# Changing a minibinder against a GIY-YIG nuclease family protein

The target is a GIY-YIG nuclease family protein from Bacillales.

Target sequence: MKTRLYKFTPWLIRMLIPSGFKGTYILYSKDKNVVEPIYVGRSDTDLQRRLLNHPYMGIADYFEYFTFDSAEKAYLSETALYHSFEVSLLNEIHPAMPAHSHLKCPFCNSTYVDTVKNRVNLIS

Starting binder sequence: MSLEEMKRAIGYIIIRLLQNPDNEEAKKALVDLLFEIKGSKDAPEALDHFIKFVEVIAQQDPEFGKRNMKILEDVLSQ

A model of the two together, with the target as the first chain:
Amino acid sequence: MKTRLYKFTPWLIRMLIPSGFKGTYILYSKDKNVVEPIYVGRSDTDLQRRLLNHPYMGIADYFEYFTFDSAEKAYLSETALYHSFEVSLLNEIHPAMPAHSHLKCPFCNSTYVDTVKNRVNLIS
Amino acid sequence: MSLEEMKRAIGYIIIRLLQNPDNEEAKKALVDLLFEIKGSKDAPEALDHFIKFVEVIAQQDPEFGKRNMKILEDVLSQ
Repeated sequence: MKTRLYKFTPWLIRMLIPSGFKGTYILYSKDKNVVEPIYVGRSDTDLQRRLLNHPYMGIADYFEYFTFDSAEKAYLSETALYHSFEVSLLNEIHPAMPAHSHLKCPFCNSTYVDTVKNRVNLIS
Repeated sequence: MSLEEMKRAIGYIIIRLLQNPDNEEAKKALVDLLFEIKGSKDAPEALDHFIKFVEVIAQQDPEFGKRNMKILEDVLSQ
């Protein structure tokens, strides 16, 4: 499965992402022909608006996005990407759980994460 | 593939399946990736990453969890 990086510009964001969609995004920087992910985030309401107003506008070179039909799926996607790309990310704060959600992050050193891992010993 | 590359590939594939569970390209990519992971010296950590990812989503979508764990079981049995 290959991903597609888009230049992080307002007109591409408006062209590619409909307003009002929930989603998850990755921002990338390019340095000396190396493209690295530098930030992961989400919007529970309007991904287009979030990206158009992003503090890294003019700083990040490329973006990637994924739309979802629920805030829960966007959070799960954001959390998974955060932990999948962790080494190069500039994020200072772990993804925040959606309002009124009871979801927990299995990648963190929390009691819930350890419980879920221990329950599924079928593979390891 | 490096462990980092395997973790990133897992992330992308699972997200596509979360968007559309019937995405046949993503399903095929998952099977291919799991076979590659199985043969890797980093298989234990990469599989742990996959399992954690699936289990998080299973909290909200148990059928997603069952399907993807079944795929893994089938790959490991071969």

All structures and outcomes described here are computed predictions, not measurements.

## Mutant 1: Y12F

Y12F, in binder helix 1, ranks about the same as the starting design, which remains the incumbent, meaning the best design so far. The tyrosine lies against target T3, E64, F66 and F85 and hydrogen-bonds to Y28 and E64. Phenylalanine, lacking the hydroxyl, gives up those bonds but keeps target T3, F66 and F85 and adds I26. The hydrogen bonds therefore seem to bring little net benefit.

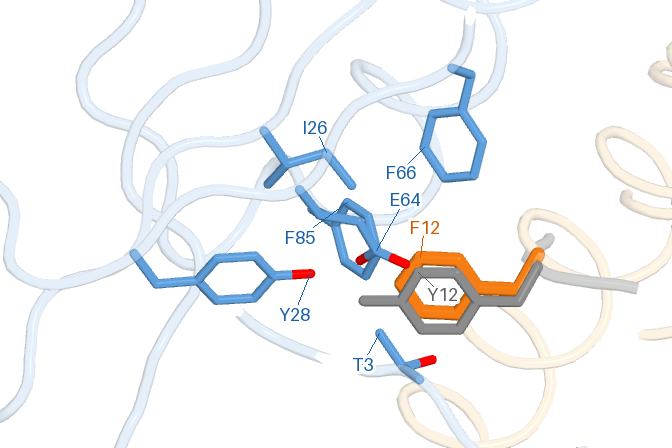
Y12F with target T3, I26, Y28, E64, F66 and F85, showing the old side chain in gray, the new one in orange and target residues in blue. Each close-up shows one of several predicted models, with close polar atoms joined by dashes; the text goes by what most predictions agree on, which may be fewer bonds.

## Mutant 2: R16L

Changing helix 1 by R16L makes no appreciable difference to the ranking, and the incumbent stays. Arginine touches target M1 and F66, whereas leucine reaches only M1. The binder also shifts, so that its R8 leaves target P37 and its Y12 leaves target Y28 and F85. The contacts do not explain why these losses are tolerated.

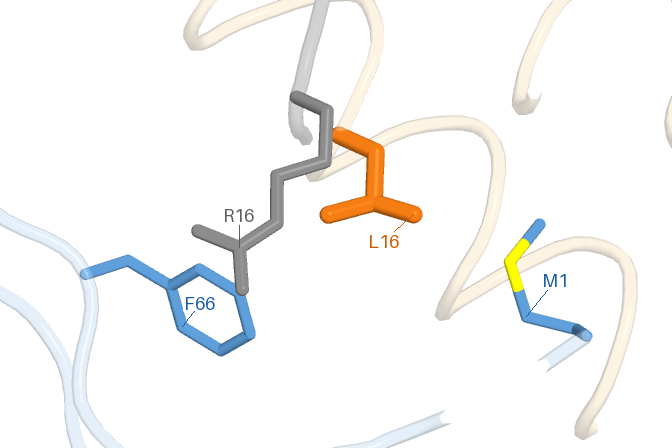
R16L beside target M1 and F66.

## Mutant 3: E4K and F53R

Together, E4K in helix 1 and F53R in helix 3 rank worse and are dropped. In the incumbent, E4 only grazes target V87, while F53 rests on target A80. The mutant cannot be placed reliably on the target, so its contacts are unknown. Putting a charged arginine against a nonpolar alanine is plausibly costly, but the charge reversal at binder position 4 could also contribute.

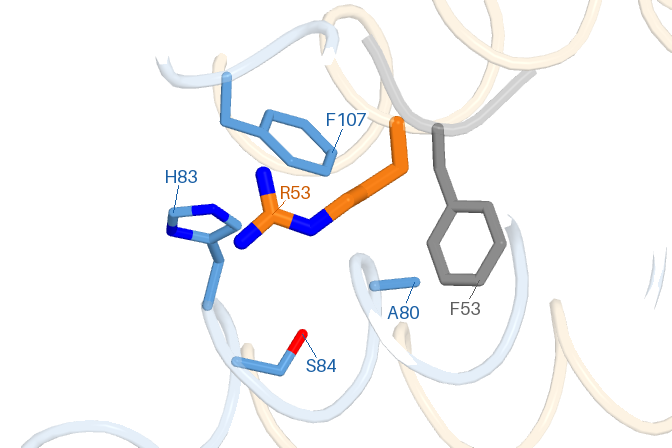
F53R with target A80, H83, S84 and F107.

## Mutant 4: E55N

E55N, in helix 3, ranks level with the incumbent and is not kept. Glutamate makes marginal contact with target V116, and the shorter, neutral asparagine finds no consistent partner. Elsewhere, binder Y12 gains target I26 and binder Q59 loses target L103. In this design, position 55 appears too lightly engaged for its charge to matter much.

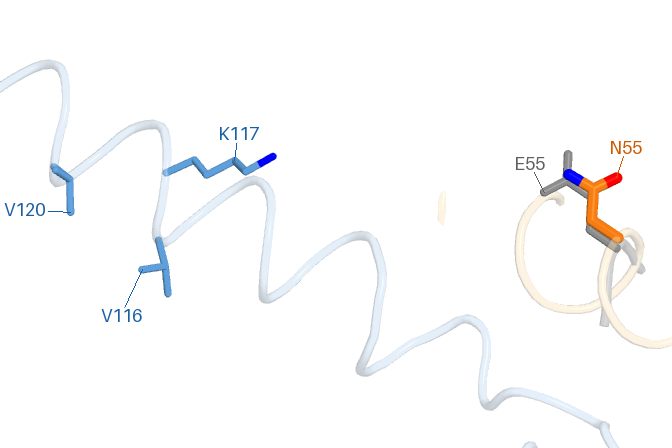
E55N with target V116, K117 and V120.

## Mutant 5: I15G and F53Y

The mutant combining I15G in helix 1 with F53Y in helix 3 ranks worse, so neither change goes forward. Beforehand, binder I15 sits against target F66 and L81, and binder F53 against target A80. Afterwards, the model gives no trustworthy arrangement of the complex. Glycine removes a hydrophobic side chain and tends to destabilize helices, while tyrosine brings a hydroxyl to a nonpolar contact. Either change, or both, could be responsible.

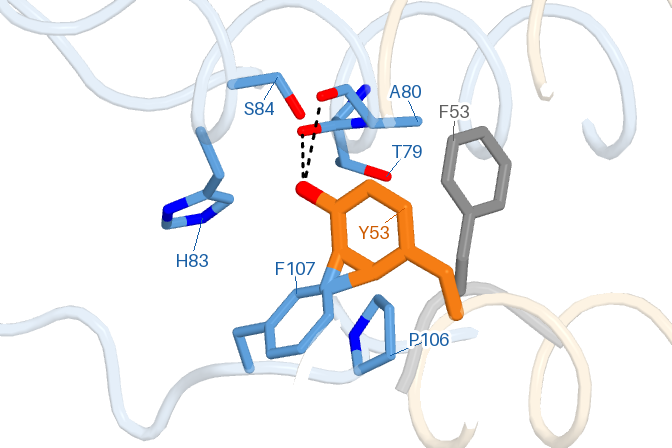
F53Y with target T79, A80, H83, S84, P106 and F107.

## Mutant 6: F53L

F53L ranks better, and this mutant becomes the incumbent. Leucine preserves the helix 3 contact with target A80 and adds F107. Binder L18 also gains target S77 and binder Q59 settles against target K104, although binder Q60 loses target L103. A smaller side chain that is still hydrophobic may let the helices seat more comfortably than the rigid ring does.

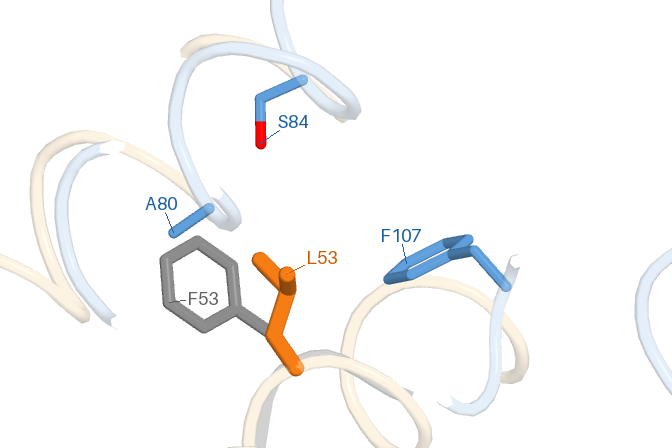
F53L beside target A80, S84 and F107.

## Mutant 7: R16M

With R16M the ranking hardly moves, so the incumbent keeps its arginine. Methionine holds on to target M1 and lets go of F66, as leucine does at this helix 1 position. Since both uncharged replacements are tolerated, neither the positive charge nor the reach to target F66 seems essential.

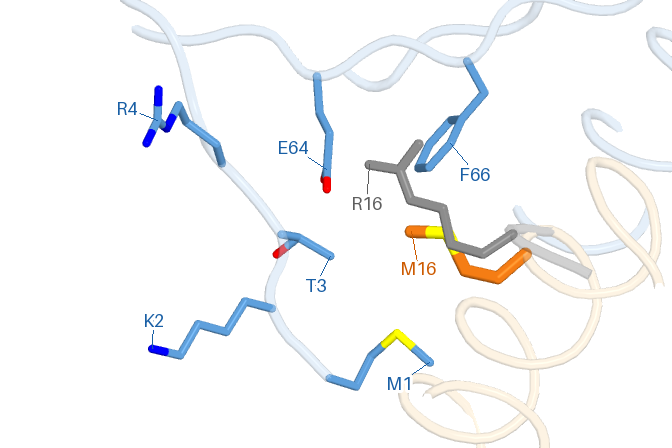
R16M with target M1, K2, T3, R4, E64 and F66.

## Mutant 8: Y12K

The helix 1 change Y12K ranks better and is carried forward alongside F53L. In the outgoing incumbent, tyrosine contacts target I26, E64, F66 and F85, with hydrogen bonds to Y28 and E64. Lysine has a smaller footprint, lying along target E64 and F85 and forming a salt bridge with E64. Binder L18 meanwhile loses target S77.

A reasonable inference is that lysine suits this mixed surface, its methylene groups meeting the aromatic ring while its amine pairs with the acid. Touching more residues does not necessarily make a better side chain.

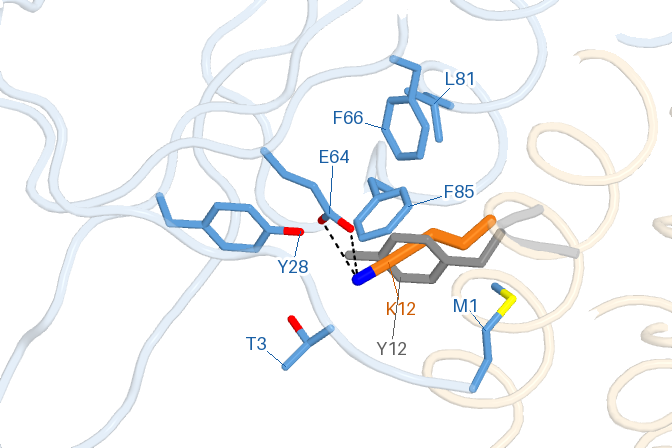
Y12K with target M1, T3, Y28, E64, F66, L81 and F85.

## Mutant 9: R8Q and K12L

R8Q and K12L, both in helix 1, rank worse as a pair, and the incumbent stands. Binder R8 forms a salt bridge with target E36, hydrogen-bonds to S88 and touches P37 and F85, while binder K12 pairs with target E64. Each replacement retains only target F85. Binder R16 takes over the bridge to target E64, but the backbone hydrogen bond between binder K7 and target S84 disappears. Weaker charge pairing is a likely cause, though the cost cannot be divided between the changes.

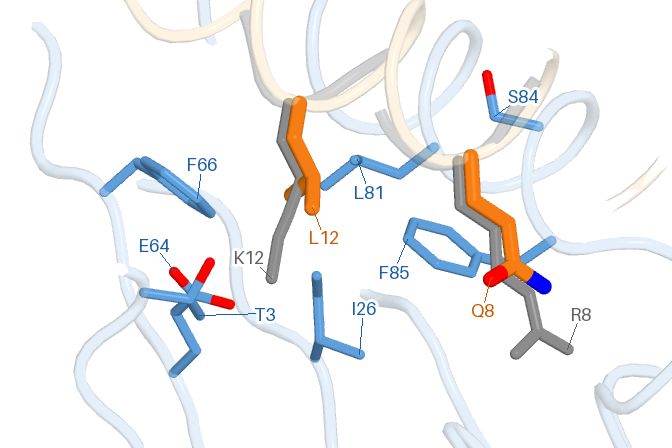
R8Q and K12L with target T3, I26, E64, F66, L81, S84 and F85.

## Mutant 10: H49T

H49T, in helix 3, ranks worse and is set aside. Histidine nestles against target H83, S84 and F107 and hydrogen-bonds to S84, whereas threonine merely brushes F107. Binder E4 and K7 also lose their respective contacts with target V87 and S84, while binder E25 gains target M1. Threonine is probably too short to cover the patch, and its β-branched shape is less favorable in a helix.

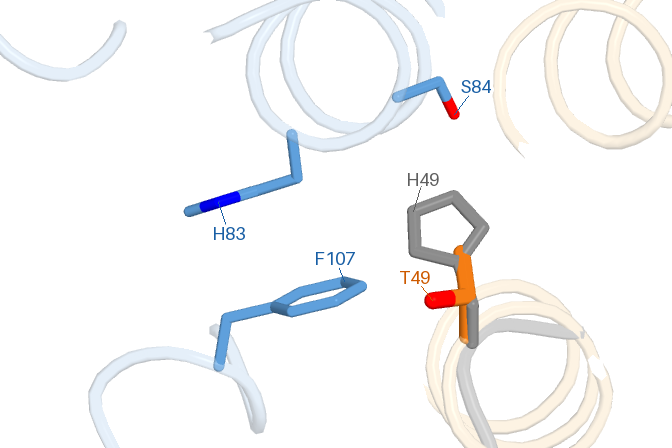
H49T beside target H83, S84 and F107.

## Mutant 11: H49F and L53Q

Pairing H49F with L53Q in helix 3 gives a mutant that ranks far worse, and both changes are discarded. Phenylalanine covers target H83, S84 and F107 as histidine does, minus the hydrogen bond. Glutamine keeps leucine's neighbors, target A80 and F107, and adds hydrogen bonds to S84 and the A80 backbone. Binder V56 gains target L76 and F107, while binder K52 loses target P106. These contacts alone do not account for so large a drop.

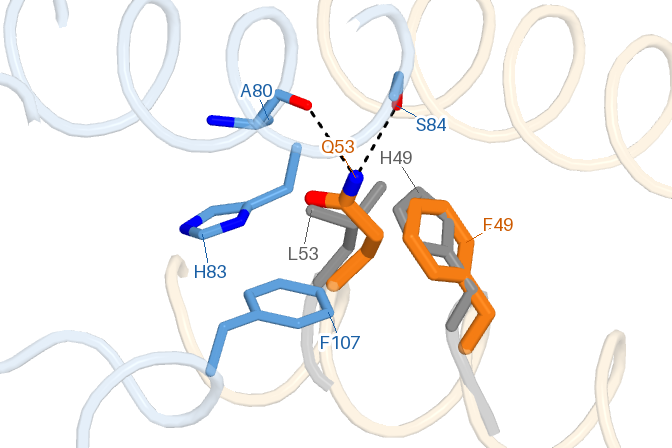
H49F and L53Q with target A80, H83, S84 and F107.

## Mutant 12: L53Q

On its own, L53Q also ranks far worse than the incumbent, so leucine stays. Glutamine again touches target A80 and F107 and hydrogen-bonds to S84 and the A80 backbone, and binder V56 gains target F107. This change thus suffices for a large drop without H49F. Burying an amide means stripping away its water, and the new hydrogen bonds probably fail to repay that cost at a largely nonpolar site.

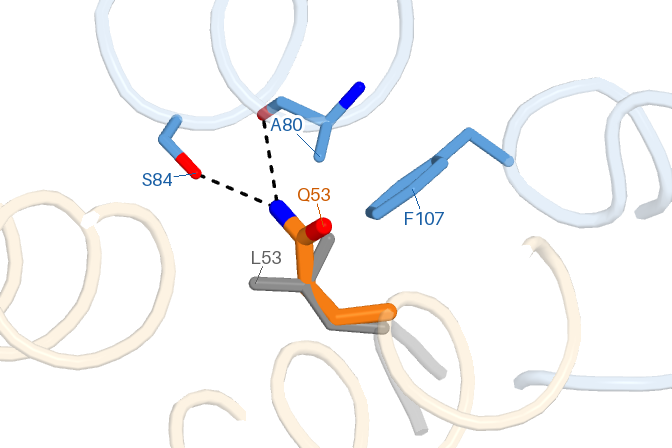
L53Q beside target A80, S84 and F107.

## Mutant 13: H49L

H49L roughly ties with the incumbent, which retains histidine. Leucine covers target H83, S84 and F107 without the hydrogen bond to S84. Binder E4 and K7 lose the same contacts as in H49T, so those losses are unlikely to explain why threonine ranks worse. The comparison suggests that filling this patch matters more than hydrogen bonding to it.

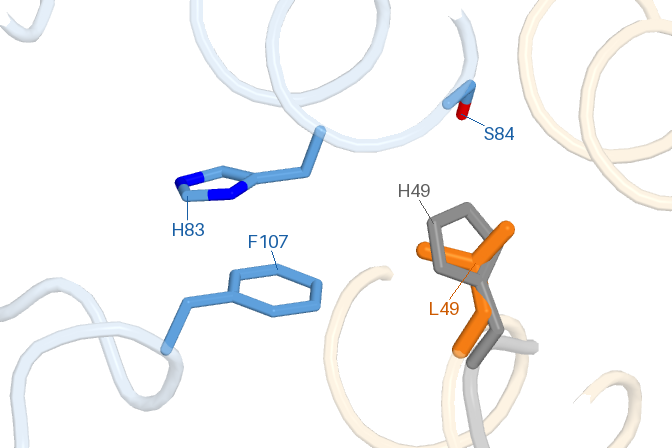
H49L beside target H83, S84 and F107.

## Mutant 14: V56M

V56M, in helix 3, ranks better and gives the new incumbent. Valine reaches only target P106, while methionine extends across L76, T79 and A80 as well. Its long, flexible, nonpolar chain appears to fill space between the target helix and the loop carrying P106. The accompanying loss of contact between binder R16 and target M1 is tolerated.

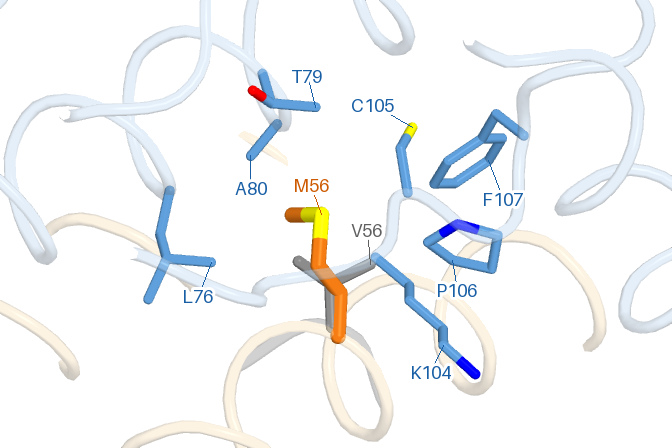
V56M with target L76, T79, A80, K104, C105, P106 and F107.

## Mutant 15: K12L and Q60Y

With K12L in helix 1 and Q60Y in helix 3, the design ranks better, and both changes enter the incumbent. At binder position 12, leucine keeps target F85 but forfeits lysine's salt bridge to E64 and hydrogen bond to T3. At binder position 60, tyrosine keeps glutamine's contacts with target E72 and L76, adds K73 and hydrogen-bonds to S70. Binder R16 regains target M1, and binder Q19 loses target F66.

The broad ring and its hydroxyl may outweigh the lost charge pair, but neither change is tested alone. Because K12L also appears in mutant 9, its outcome seems to depend on the changes that accompany it.

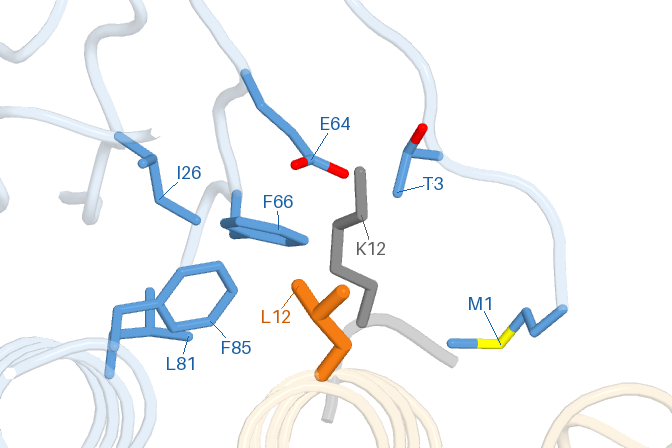
K12L with target M1, T3, I26, E64, F66, L81 and F85.

## Mutant 16: E4D

The ranking is essentially unchanged by E4D in helix 1, and glutamate is retained. Both acids touch target V87, and binder A29 picks up target M1 in the mutant. With charge and partner preserved, shortening the side chain by a methylene group seems to matter little.

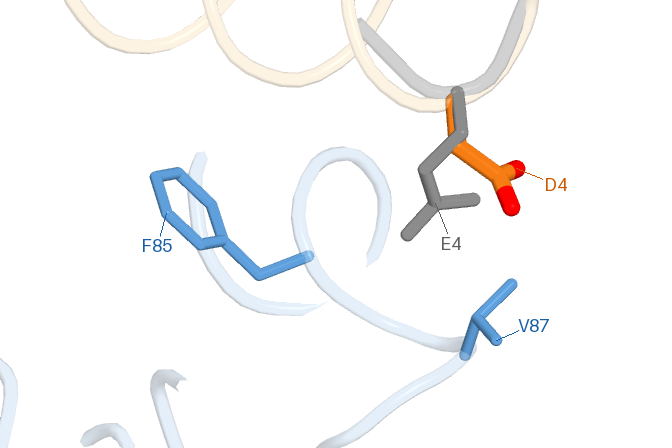
E4D beside target F85 and V87.

## Mutant 17: M56Y

M56Y, in helix 3, ranks worse, leaving the incumbent in place. Methionine contacts target L76, T79, A80 and P106 and has a backbone hydrogen bond with Y112. Tyrosine loses target A80 and Y112, spreads onto L103, K104 and C105, and hydrogen-bonds to T79. Elsewhere, binder K7, I13 and Q59 lose contacts with target S84, M1 and K104, respectively. The rigid ring may be too bulky for the space methionine fills, disturbing the fit beyond its own site.

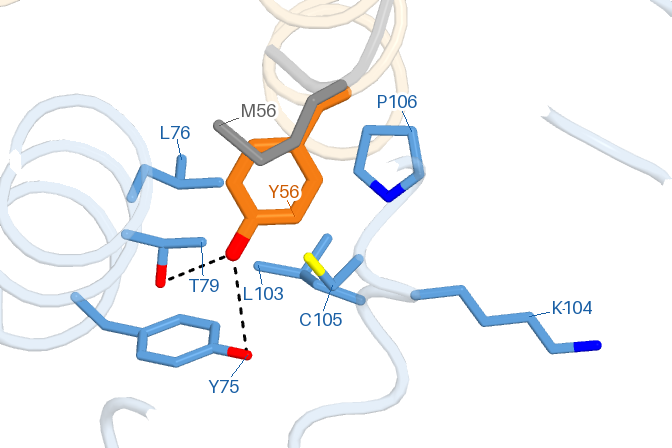
M56Y with target Y75, L76, T79, L103, K104, C105 and P106.

## The final design

The best design overall is mutant 15, which ranks far better than the start and has a confidently predicted interface. It carries Y12L, reached by way of lysine, together with F53L, V56M and Q60Y.

Final binder sequence: MSLEEMKRAIGLIIIRLLQNPDNEEAKKALVDLLFEIKGSKDAPEALDHFIKLVEMIAQYDPEFGKRNMKILEDVLSQ

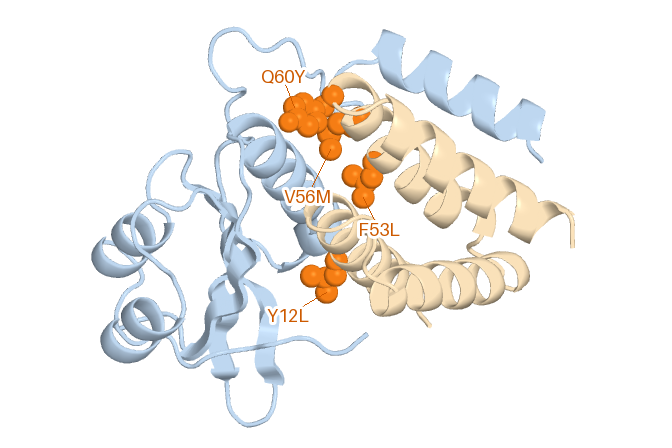
The whole final complex, with the target in pale blue, the binder in pale orange and side chains that differ from the start as orange spheres.

## What this target wants from a binder

The predictions favor well-fitted, largely nonpolar side chains along binder helix 3. At position 53, facing target A80 and F107, leucine ranks better than phenylalanine and far better than glutamine; arginine and tyrosine appear only in double mutants that rank worse. Position 56 favors methionine over valine or tyrosine between target L76 and P106. Position 49 accepts histidine or leucine, both large enough to cover target H83, S84 and F107. Tyrosine at position 60, beside target S70 and K73, is favored in combination with K12L.

On binder helix 1, the modelled interface rests on R8 pairing with target E36, I15 and L18 meeting target F66 and F68, and Q19 bonding to the target T67 backbone. Keeping these is prudent, although none is changed in isolation. Binder position 12 favors lysine over tyrosine and accommodates leucine alongside Q60Y, always touching target F85. Binder positions 4, 16 and 55 tolerate the single changes tried.

The predictions argue against glutamine at binder position 53, a short threonine at 49, a bulky tyrosine at 56, and removing the charges at 8 and 12 together. In helix 3, they favor suitable size and hydrophobic fit more consistently than extra hydrogen bonds.